# Matching a minibinder's side chains to a Brochothrix UPF0178 protein

How does a small protein grip a helical surface where oily side chains lie among charged ones? Covering nonpolar groups is generally favorable, but covering a charge strips away its water, a cost that a suitable partner has to repay. That is the problem posed by this site on the target, UPF0178 protein BTBSAS_180034 from Brochothrix.

Target sequence: MFNGRSYPAVTDVIVDADACPVKEEVAEIAANFNIPVVYVASYNHFSINRSGNWVYVDTMKEAADMKIVNLAKRTTLVITQDIGLASLLLAKAALVINQYGVIYDENTIDGSLERRYLAAKQRRQGVHSKGPKAFTFENRLDFKKRFVSYLETME

Starting minibinder, 67 residues: MSERERIRRLVNRALRFYRRYKDDEDSRPLDVYQLRLAYRLLKGRPPEGMTPEEIEAELERVDRELQ

Co-folded model of the target and the binder:
Amino acid sequence: MFNGRSYPAVTDVIVDADACPVKEEVAEIAANFNIPVVYVASYNHFSINRSGNWVYVDTMKEAADMKIVNLAKRTTLVITQDIGLASLLLAKAALVINQYGVIYDENTIDGSLERRYLAAKQRRQGVHSKGPKAFTFENRLDFKKRFVSYLETME
Amino acid sequence: MSERERIRRLVNRALRFYRRYKDDEDSRPLDVYQLRLAYRLLKGRPPEGMTPEEIEAELERVDRELQ
């Protein structure tokens, strides 16, 4: 236990930045806590008008995932939409959350991985799941509230 | 949760998912990918020149050491 929490105090944030909808919210909030943020993205998403500390890797997904795994520490909070990557980071990072600010949990991650596998199988068989929902303003507010709570230290 | 327990859960998860789905051609690229990432997380280096079966064997050895 860390001051009544199951994770240590967060000292840095890593963002799996390809397709992350909350990059600006992360930067804003983390700056208020004086917590550094690193954005990891592939070169095919490069942009000259970005702010923050960006690390670019080869276009292969494995390269970006491996960079995140290599950078993450026991006090790192990682933000990713990738359930497979998240499941590996549970062994290494303080906390792993998705774009909604929801924690990837050791007790539920197996079910999430199973659903990913079943969805991939169904797509190859011509069965399609529902498309992704739009990322709403309410989703953004929920993320911000949750993310702030993870960066706060207990008194 | 201790570092040992976190590593034990990682190794167990990677082995379970690989073994459960390795014979399903629809899932094979996903399972091999996850196995390779687990290895790299544990060893700090890529499993260059290793077959999935060789990676599985090394993860099984680690699992036995953590018991």
């Amino acid at each position: 236990m860390f001051n009544g929490r199951s994770y240590p105090a967060v000292t840095d944030v890593i963002v799996d930045a390809d397709a992350c909808p909350v990059k600006e919210e992360v930067a804003e909030i983390a700056a208020n806590f004086n917590i550094p943020v690193v954005y990891v993205a592939s070169y095919n998403h490069f942009s000259i008008n970005r702010s923050g500390n960006w690390v670019y890797v080869d276009t292969m997904k494995e390269a970006a995932d491996m960079k995140i795994v290599n950078l993450a520490k026991r006090t790192t909070l990682v933000i990713t939409q990738d359930i497979g990557l998240a499941s590996l980071l549970l062994a290494k990072a303080a906390l792993v959350i998705n774009q909604y600010g929801v924690i990837y949990d050791e007790n539920t991650i197996d079910g999430s991985l199973e659903r990913r596998y079943l969805a991939a199988k169904q797509r190859r068989q011509g069965v399609h799941s529902k498309g992704p929902k739009a990322f709403t303003f309410e989703n953004r507010l929920d993320f911000k509230k949750r993310f702030v709570s993870y960066l706060e230290t207990m008194e | 949760m201790s570092e040992r327990e976190r590593i034990r859960r990682l190794v167990n998860r990677a082995l379970r998912f690989y073994r459960r789905y390795k014979d399903d051609e629809d899932s094979r690229p996903l399972d091999v990918y996850q196995l390779r990432l687990a290895y790299r997380l544990l060893k700090g280096r890529p499993p260059e020149g290793m077959t999935p079966e060789e990676i599985e064997a090394e993860l099984e050895r680690v699992d036995r050491e953590l018991q």

All structures and changes in binding described here are computed, and none has been checked by experiment. Each round makes one edit to the current lead, the best design so far, and is judged against it.

## Round 1: Y21F

Q: What happens when Y21F removes the hydroxyl from Tyr21, in the binder's first helix?

A: The variant is expected to bind about as well as the start, which stays the current lead. Neither can be placed reliably on the target, but the hydroxyl seems dispensable here.

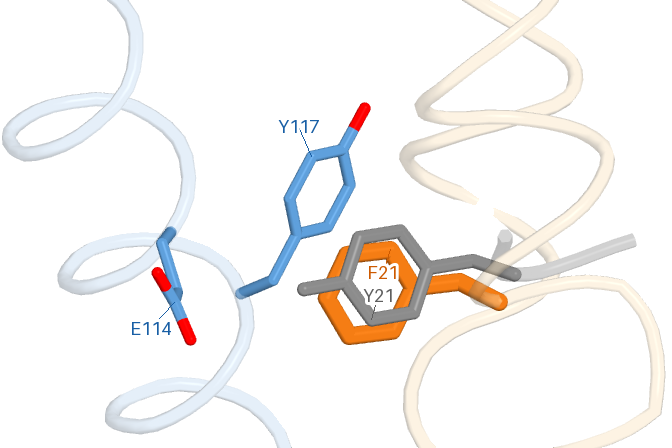
Y21F with target Glu114 and Tyr117, showing the old side chain in gray, the new one in orange and target residues in blue. Only one of the repeated predictions is pictured each time, with dashes for its possible hydrogen bonds; the discussion ignores those that don't recur across predictions.

## Round 2: R16Q

Q: How does R16Q, which trades a first-helix arginine for neutral glutamine, affect binding?

A: A weaker binder is expected, and the edit is dropped. Glutamine can still form hydrogen bonds, so the lost charge or reach may matter, though no dependable pose shows this.

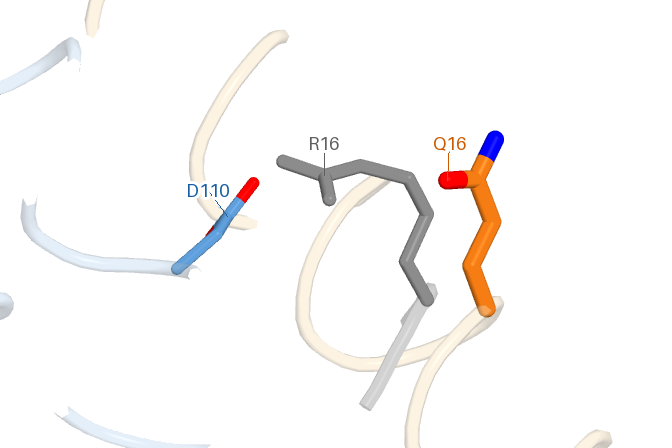
R16Q with target Asp110.

## Round 3: S27A

Q: What does S27A do near the beginning of the binder's second helix?

A: Predicted binding hardly moves, so Ser27 stays. Alanine generally suits a helix better than serine, but no benefit appears, and the contacts of both versions are uncertain.

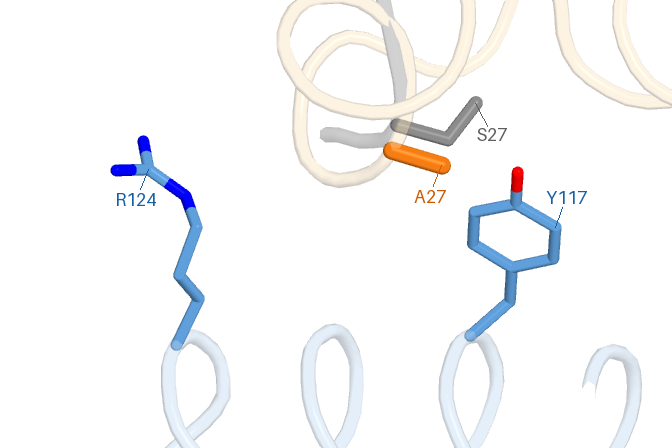
S27A with target Tyr117 and Arg124.

## Round 4: R16N

Q: What if R16N puts a shorter amide, asparagine, at binder position 16?

A: This is expected to be a weaker binder, so Arg16 remains. The docking is still unresolved, but two neutral replacements now suggest a preference for a long, positive side chain.

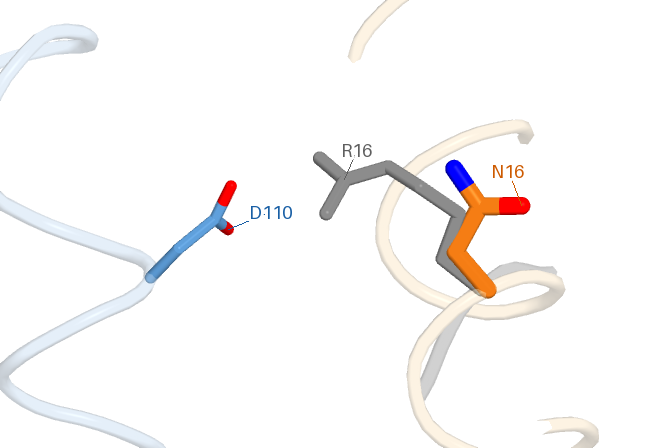
R16N with target Asp110.

## Round 5: R9Y

Q: How does an aromatic ring fare when R9Y installs it earlier in the first helix?

A: The prediction is a weaker binder, and Arg9 is kept. Tyrosine replaces a flexible cation with a stiff, neutral ring, but without a trustworthy pose the cause stays open.

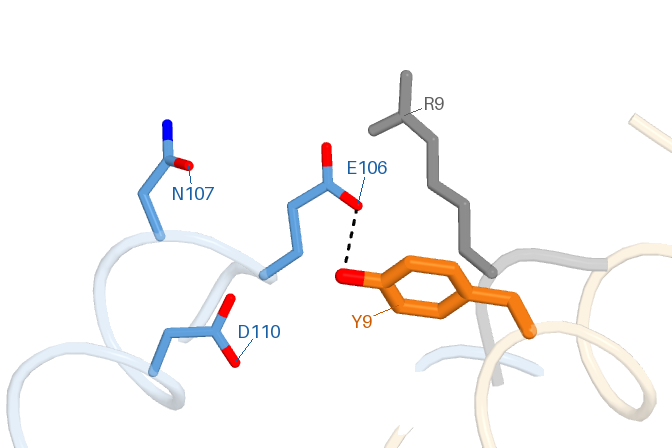
R9Y with target Glu106, Asn107 and Asp110.

## Round 6: Q34L

Q: What follows when Q34L turns a second-helix amide into a hydrocarbon?

A: An equally good binder is expected, more or less, and Gln34 stays. No contacts can be assigned with confidence, but added oiliness alone is apparently not enough here.

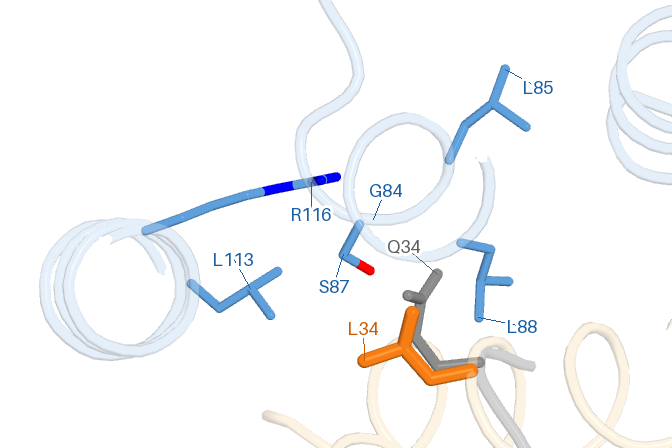
Q34L with target residues including Gly84, Ser87 and Leu88.

## Round 7: Y21K

Q: What does Y21K change by replacing the binder's Tyr21 with a flexible, charged chain?

A: It is expected to make a weaker binder and is set aside. Since phenylalanine is tolerated, the ring is probably what counts, although the binding geometry remains unsettled.

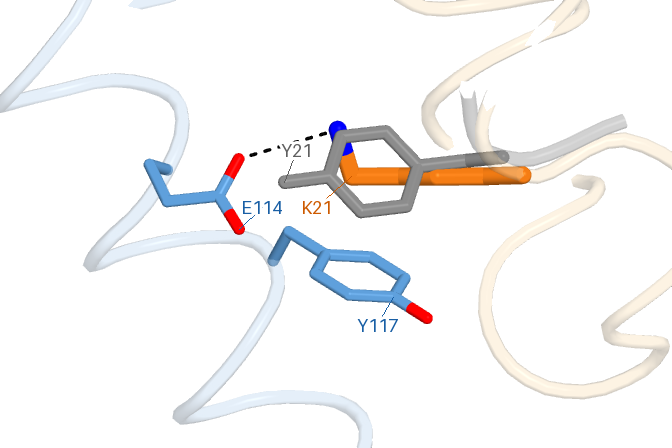
Y21K with target Glu114 and Tyr117.

## Round 8: R40F

Q: How does the design respond to R40F, arginine to phenylalanine in the second helix?

A: It is expected to be a far stronger binder and becomes the current lead. Where the start has no reliable placement, this variant settles with Phe40 against target Met66, Val69 and Asn70. Methionine and valine offer a nonpolar surface, which plausibly suits a ring better than a charged group that prefers water.

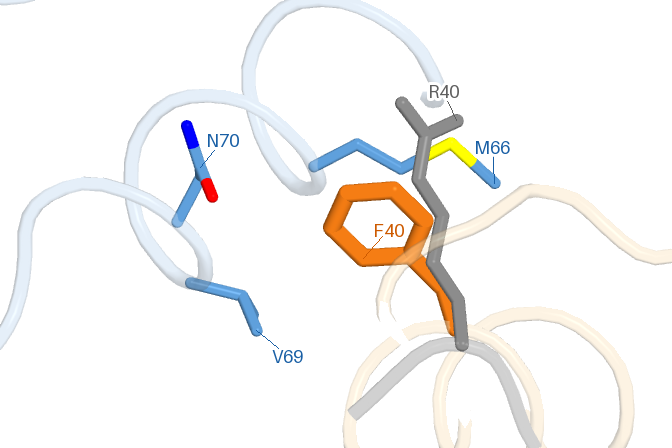
R40F with target Met66, Val69 and Asn70.

## Round 9: D31V

Q: With Phe40 in place, what comes of D31V, aspartate to valine in the same helix?

A: A stronger binder is expected, and the edit is carried forward. Both side chains lie against target Tyr117, but valine can presumably cover that ring without the cost of dehydrating a carboxylate. Elsewhere, binder Tyr21 gains contact with target Glu114, while binder Asp24 loses its salt bridge to target Lys121.

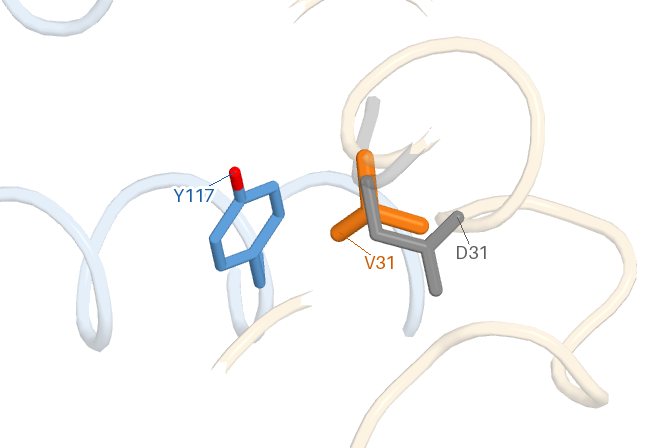
D31V with target Tyr117.

## Round 10: S27A

Q: What does S27A do now that the binder carries R40F + D31V?

A: Again a comparable binder is expected, and serine stays. Ser27 only grazes target Tyr117, whereas alanine rests against it, so a closer contact need not bring a predicted gain.

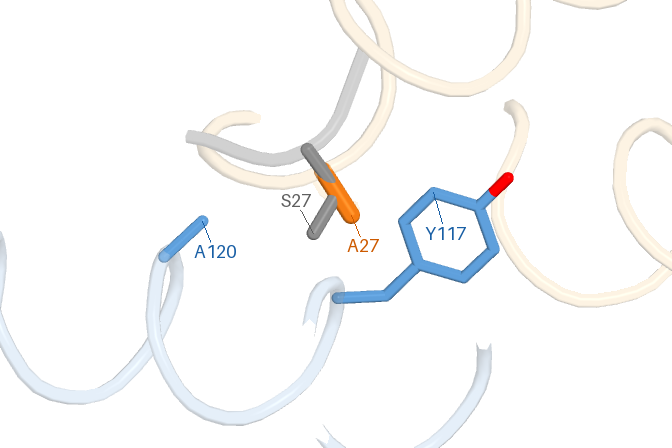
S27A with target Tyr117 and Ala120.

## Round 11: V11I

Q: What is the effect of V11I, which adds one carbon to a first-helix side chain?

A: Expected binding is essentially unchanged, and Val11 is retained. Neither residue keeps a lasting contact with the target, so the extra carbon probably has nothing there to cover.

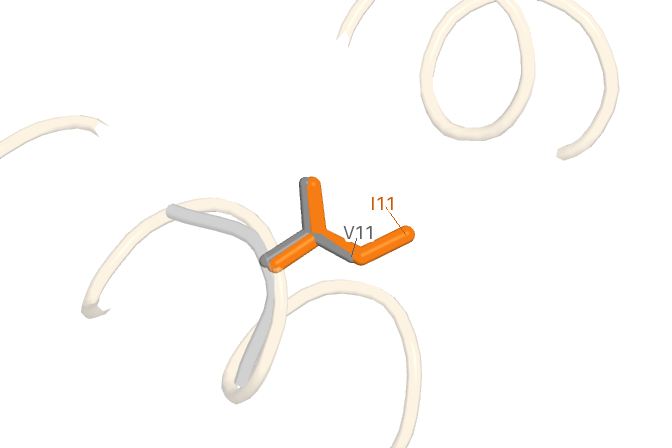
V11I, with no target residue near enough to be drawn.

## Round 12: F17R

Q: What happens when F17R exchanges a first-helix ring for arginine?

A: The result is expected to be a far weaker binder, so Phe17 stays. Its ring lies across target Asp110, Leu113, Glu114 and Tyr117, and with arginine the binder no longer docks convincingly. Two nearby acids might seem to invite a cation, but the ring's packing apparently matters more.

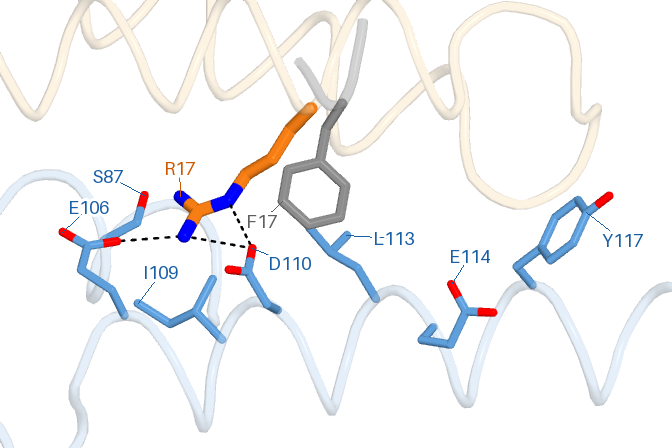
F17R with target residues including Asp110, Leu113, Glu114 and Tyr117.

## Round 13: R9D

Q: What does reversing the charge at binder position 9 with R9D do?

A: A weaker binder is predicted, and the edit is discarded. Arg9 just brushes target Glu106, while aspartate brings a negative charge close to that acid. Repulsion may contribute, but neutral tyrosine also loses ground, suggesting that arginine's positive charge is itself useful.

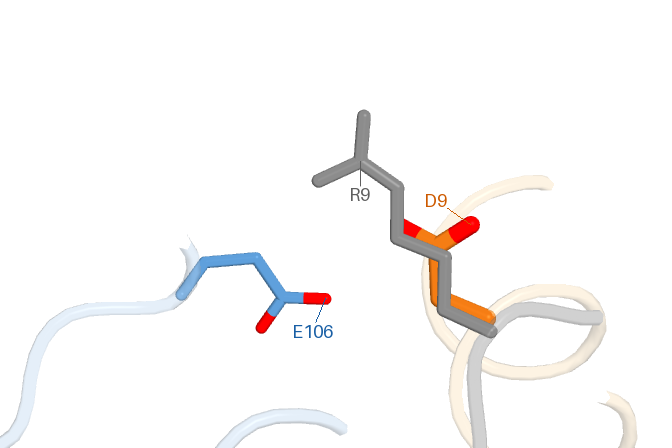
R9D with target Glu106.

## Round 14: A14V

Q: How does A14V, which enlarges a first-helix alanine to valine, compare with the current lead?

A: It is expected to be a stronger binder and takes over as the current lead. Ala14 makes no persistent target contact, and valine only just reaches target Leu88. It may fill a small gap or steady the binder's own helices, but so light a touch does not fully explain the gain.

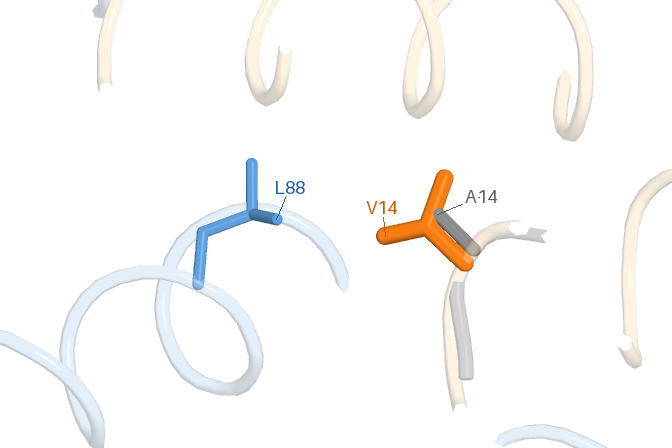
A14V with target Leu88.

## Round 15: R36K

Q: What if R36K swaps one cation for another in the second helix?

A: The two designs are expected to be similar binders, so Arg36 remains. Its salt bridge to target Glu62 disappears, lysine finds no regular partner, and binder Ser27 comes away from target Tyr117. The bridge may be worth little, as is common for ion pairs exposed to water.

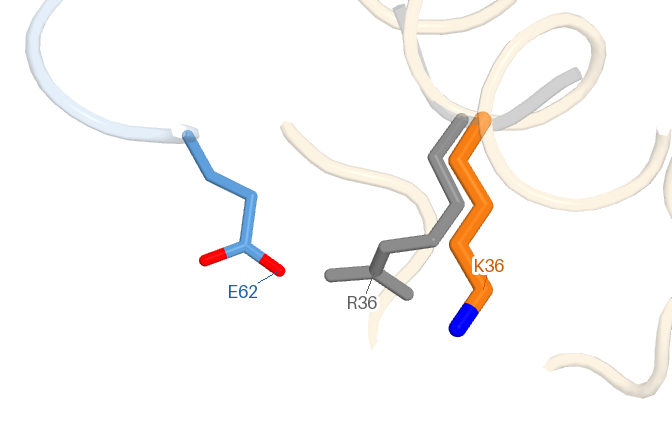
R36K with target Glu62.

## Round 16: V14F

Q: What happens when V14F makes binder position 14 larger again?

A: This variant is expected to be a weaker binder, and valine is kept. Phenylalanine presses on target Ser87 and Leu88, where valine only skims Leu88. Binder Arg13 gains a hydrogen bond to the target's Ser87 backbone, and binder Leu30 meets target Arg116.

However, binder Arg13, Asp26 and Ser27 lose their packing against target Ile109, Ala120 and Tyr117, respectively. The ring seems to shift the wider interface, suggesting that this position suits something bigger than alanine but smaller than phenylalanine.

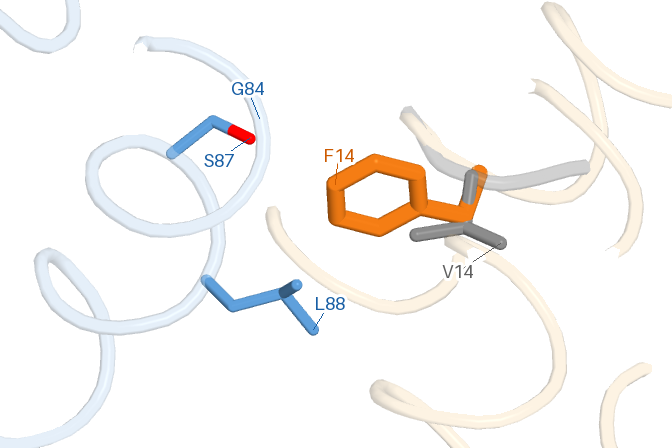
V14F with target Gly84, Ser87 and Leu88.

## Round 17: F40R

Q: With D31V + A14V present, what does F40R do by restoring the starting arginine?

A: A weaker binder is expected, and Phe40 stays. Arginine still touches target Met66 and forms a salt bridge with Glu62, but it gives up Val69 and Asn70. Binder Pro46 also leaves target Met66, and binder Ser27 leaves target Tyr117. The new ion pair apparently cannot repay the lost packing.

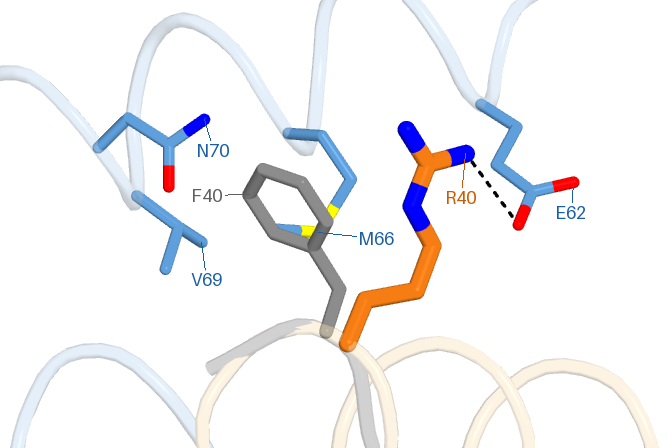
F40R with target Glu62, Met66, Val69 and Asn70.

## Round 18: F40Y

Q: How does the same position take F40Y, which adds a hydroxyl to the ring?

A: Predicted binding is about level, leaving the current lead in place. Tyrosine still covers target Met66 and Val69, though it misses Asn70, and binder Ser27 loses contact with target Tyr117. A ring over the two nonpolar residues looks like the important feature.

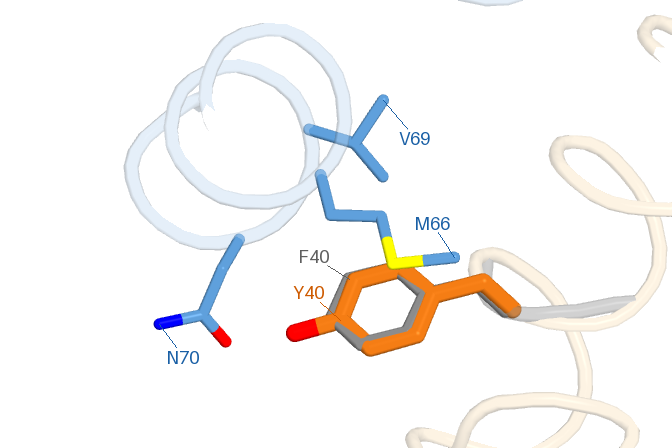
F40Y with target Met66, Val69 and Asn70.

## Round 19: F17Y

Q: What does a hydroxyl do at binder position 17, through F17Y?

A: The variant is expected to be neither clearly stronger nor weaker as a binder, so Phe17 is retained. Tyrosine keeps the packing against target Leu113 and Tyr117 and forms hydrogen bonds to the side chain and backbone of target Asp110. Meanwhile, binder residues 17 and 21 no longer rest on target Glu114, and binder Ser27 parts from target Tyr117. These gains and losses may cancel.

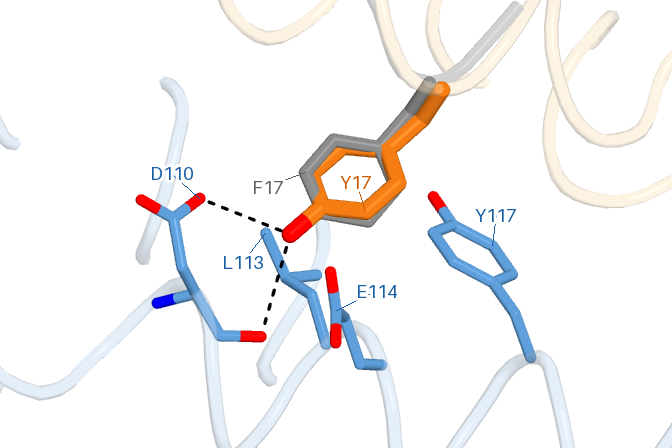
F17Y with target Asp110, Leu113, Glu114 and Tyr117.

## What this target wants from a binder

The best design of the series carries A14V + D31V + R40F and is expected to be a far stronger binder than the start, with a confidently modelled interface.

Its sequence: MSERERIRRLVNRVLRFYRRYKDDEDSRPLVVYQLRLAYFLLKGRPPEGMTPEEIEAELERVDRELQ

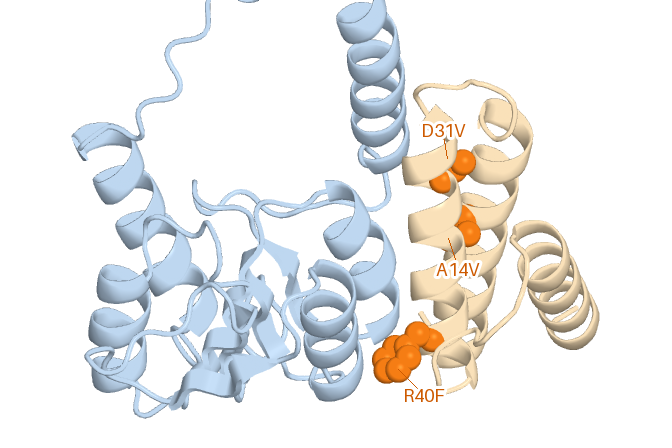
The whole final complex, with the target in pale blue, the binder in pale orange and side chains that differ from the start as orange spheres.

The predictions favor aromatic rings at binder positions 17 and 40, the first against target Leu113 and Tyr117 and the second over target Met66 and Val69. Phenylalanine or tyrosine serves at either. They also favor a ring at position 21 and valine over aspartate at 31, both beside target Tyr117, and a medium-sized nonpolar residue at 14. Binder Leu10, Leu37 and Leu41 gather around target Leu88 in the model, although no round tests them.

Along the target's acidic stretch, the predictions favor positive charge. Binder Arg16 pairs with target Asp110, which may explain why both amides fall short, and binder Arg9 is preferred to tyrosine or aspartate. The binder's untested Arg13 and Arg20 add salt bridges, the former to target Glu106 and Asp110 and the latter to target Glu114.

By the same predictions, the things to avoid are a cation in place of the rings at 17, 21 or 40, an acid at 9 or 31, a neutral amide at 16 and a bulky ring at 14.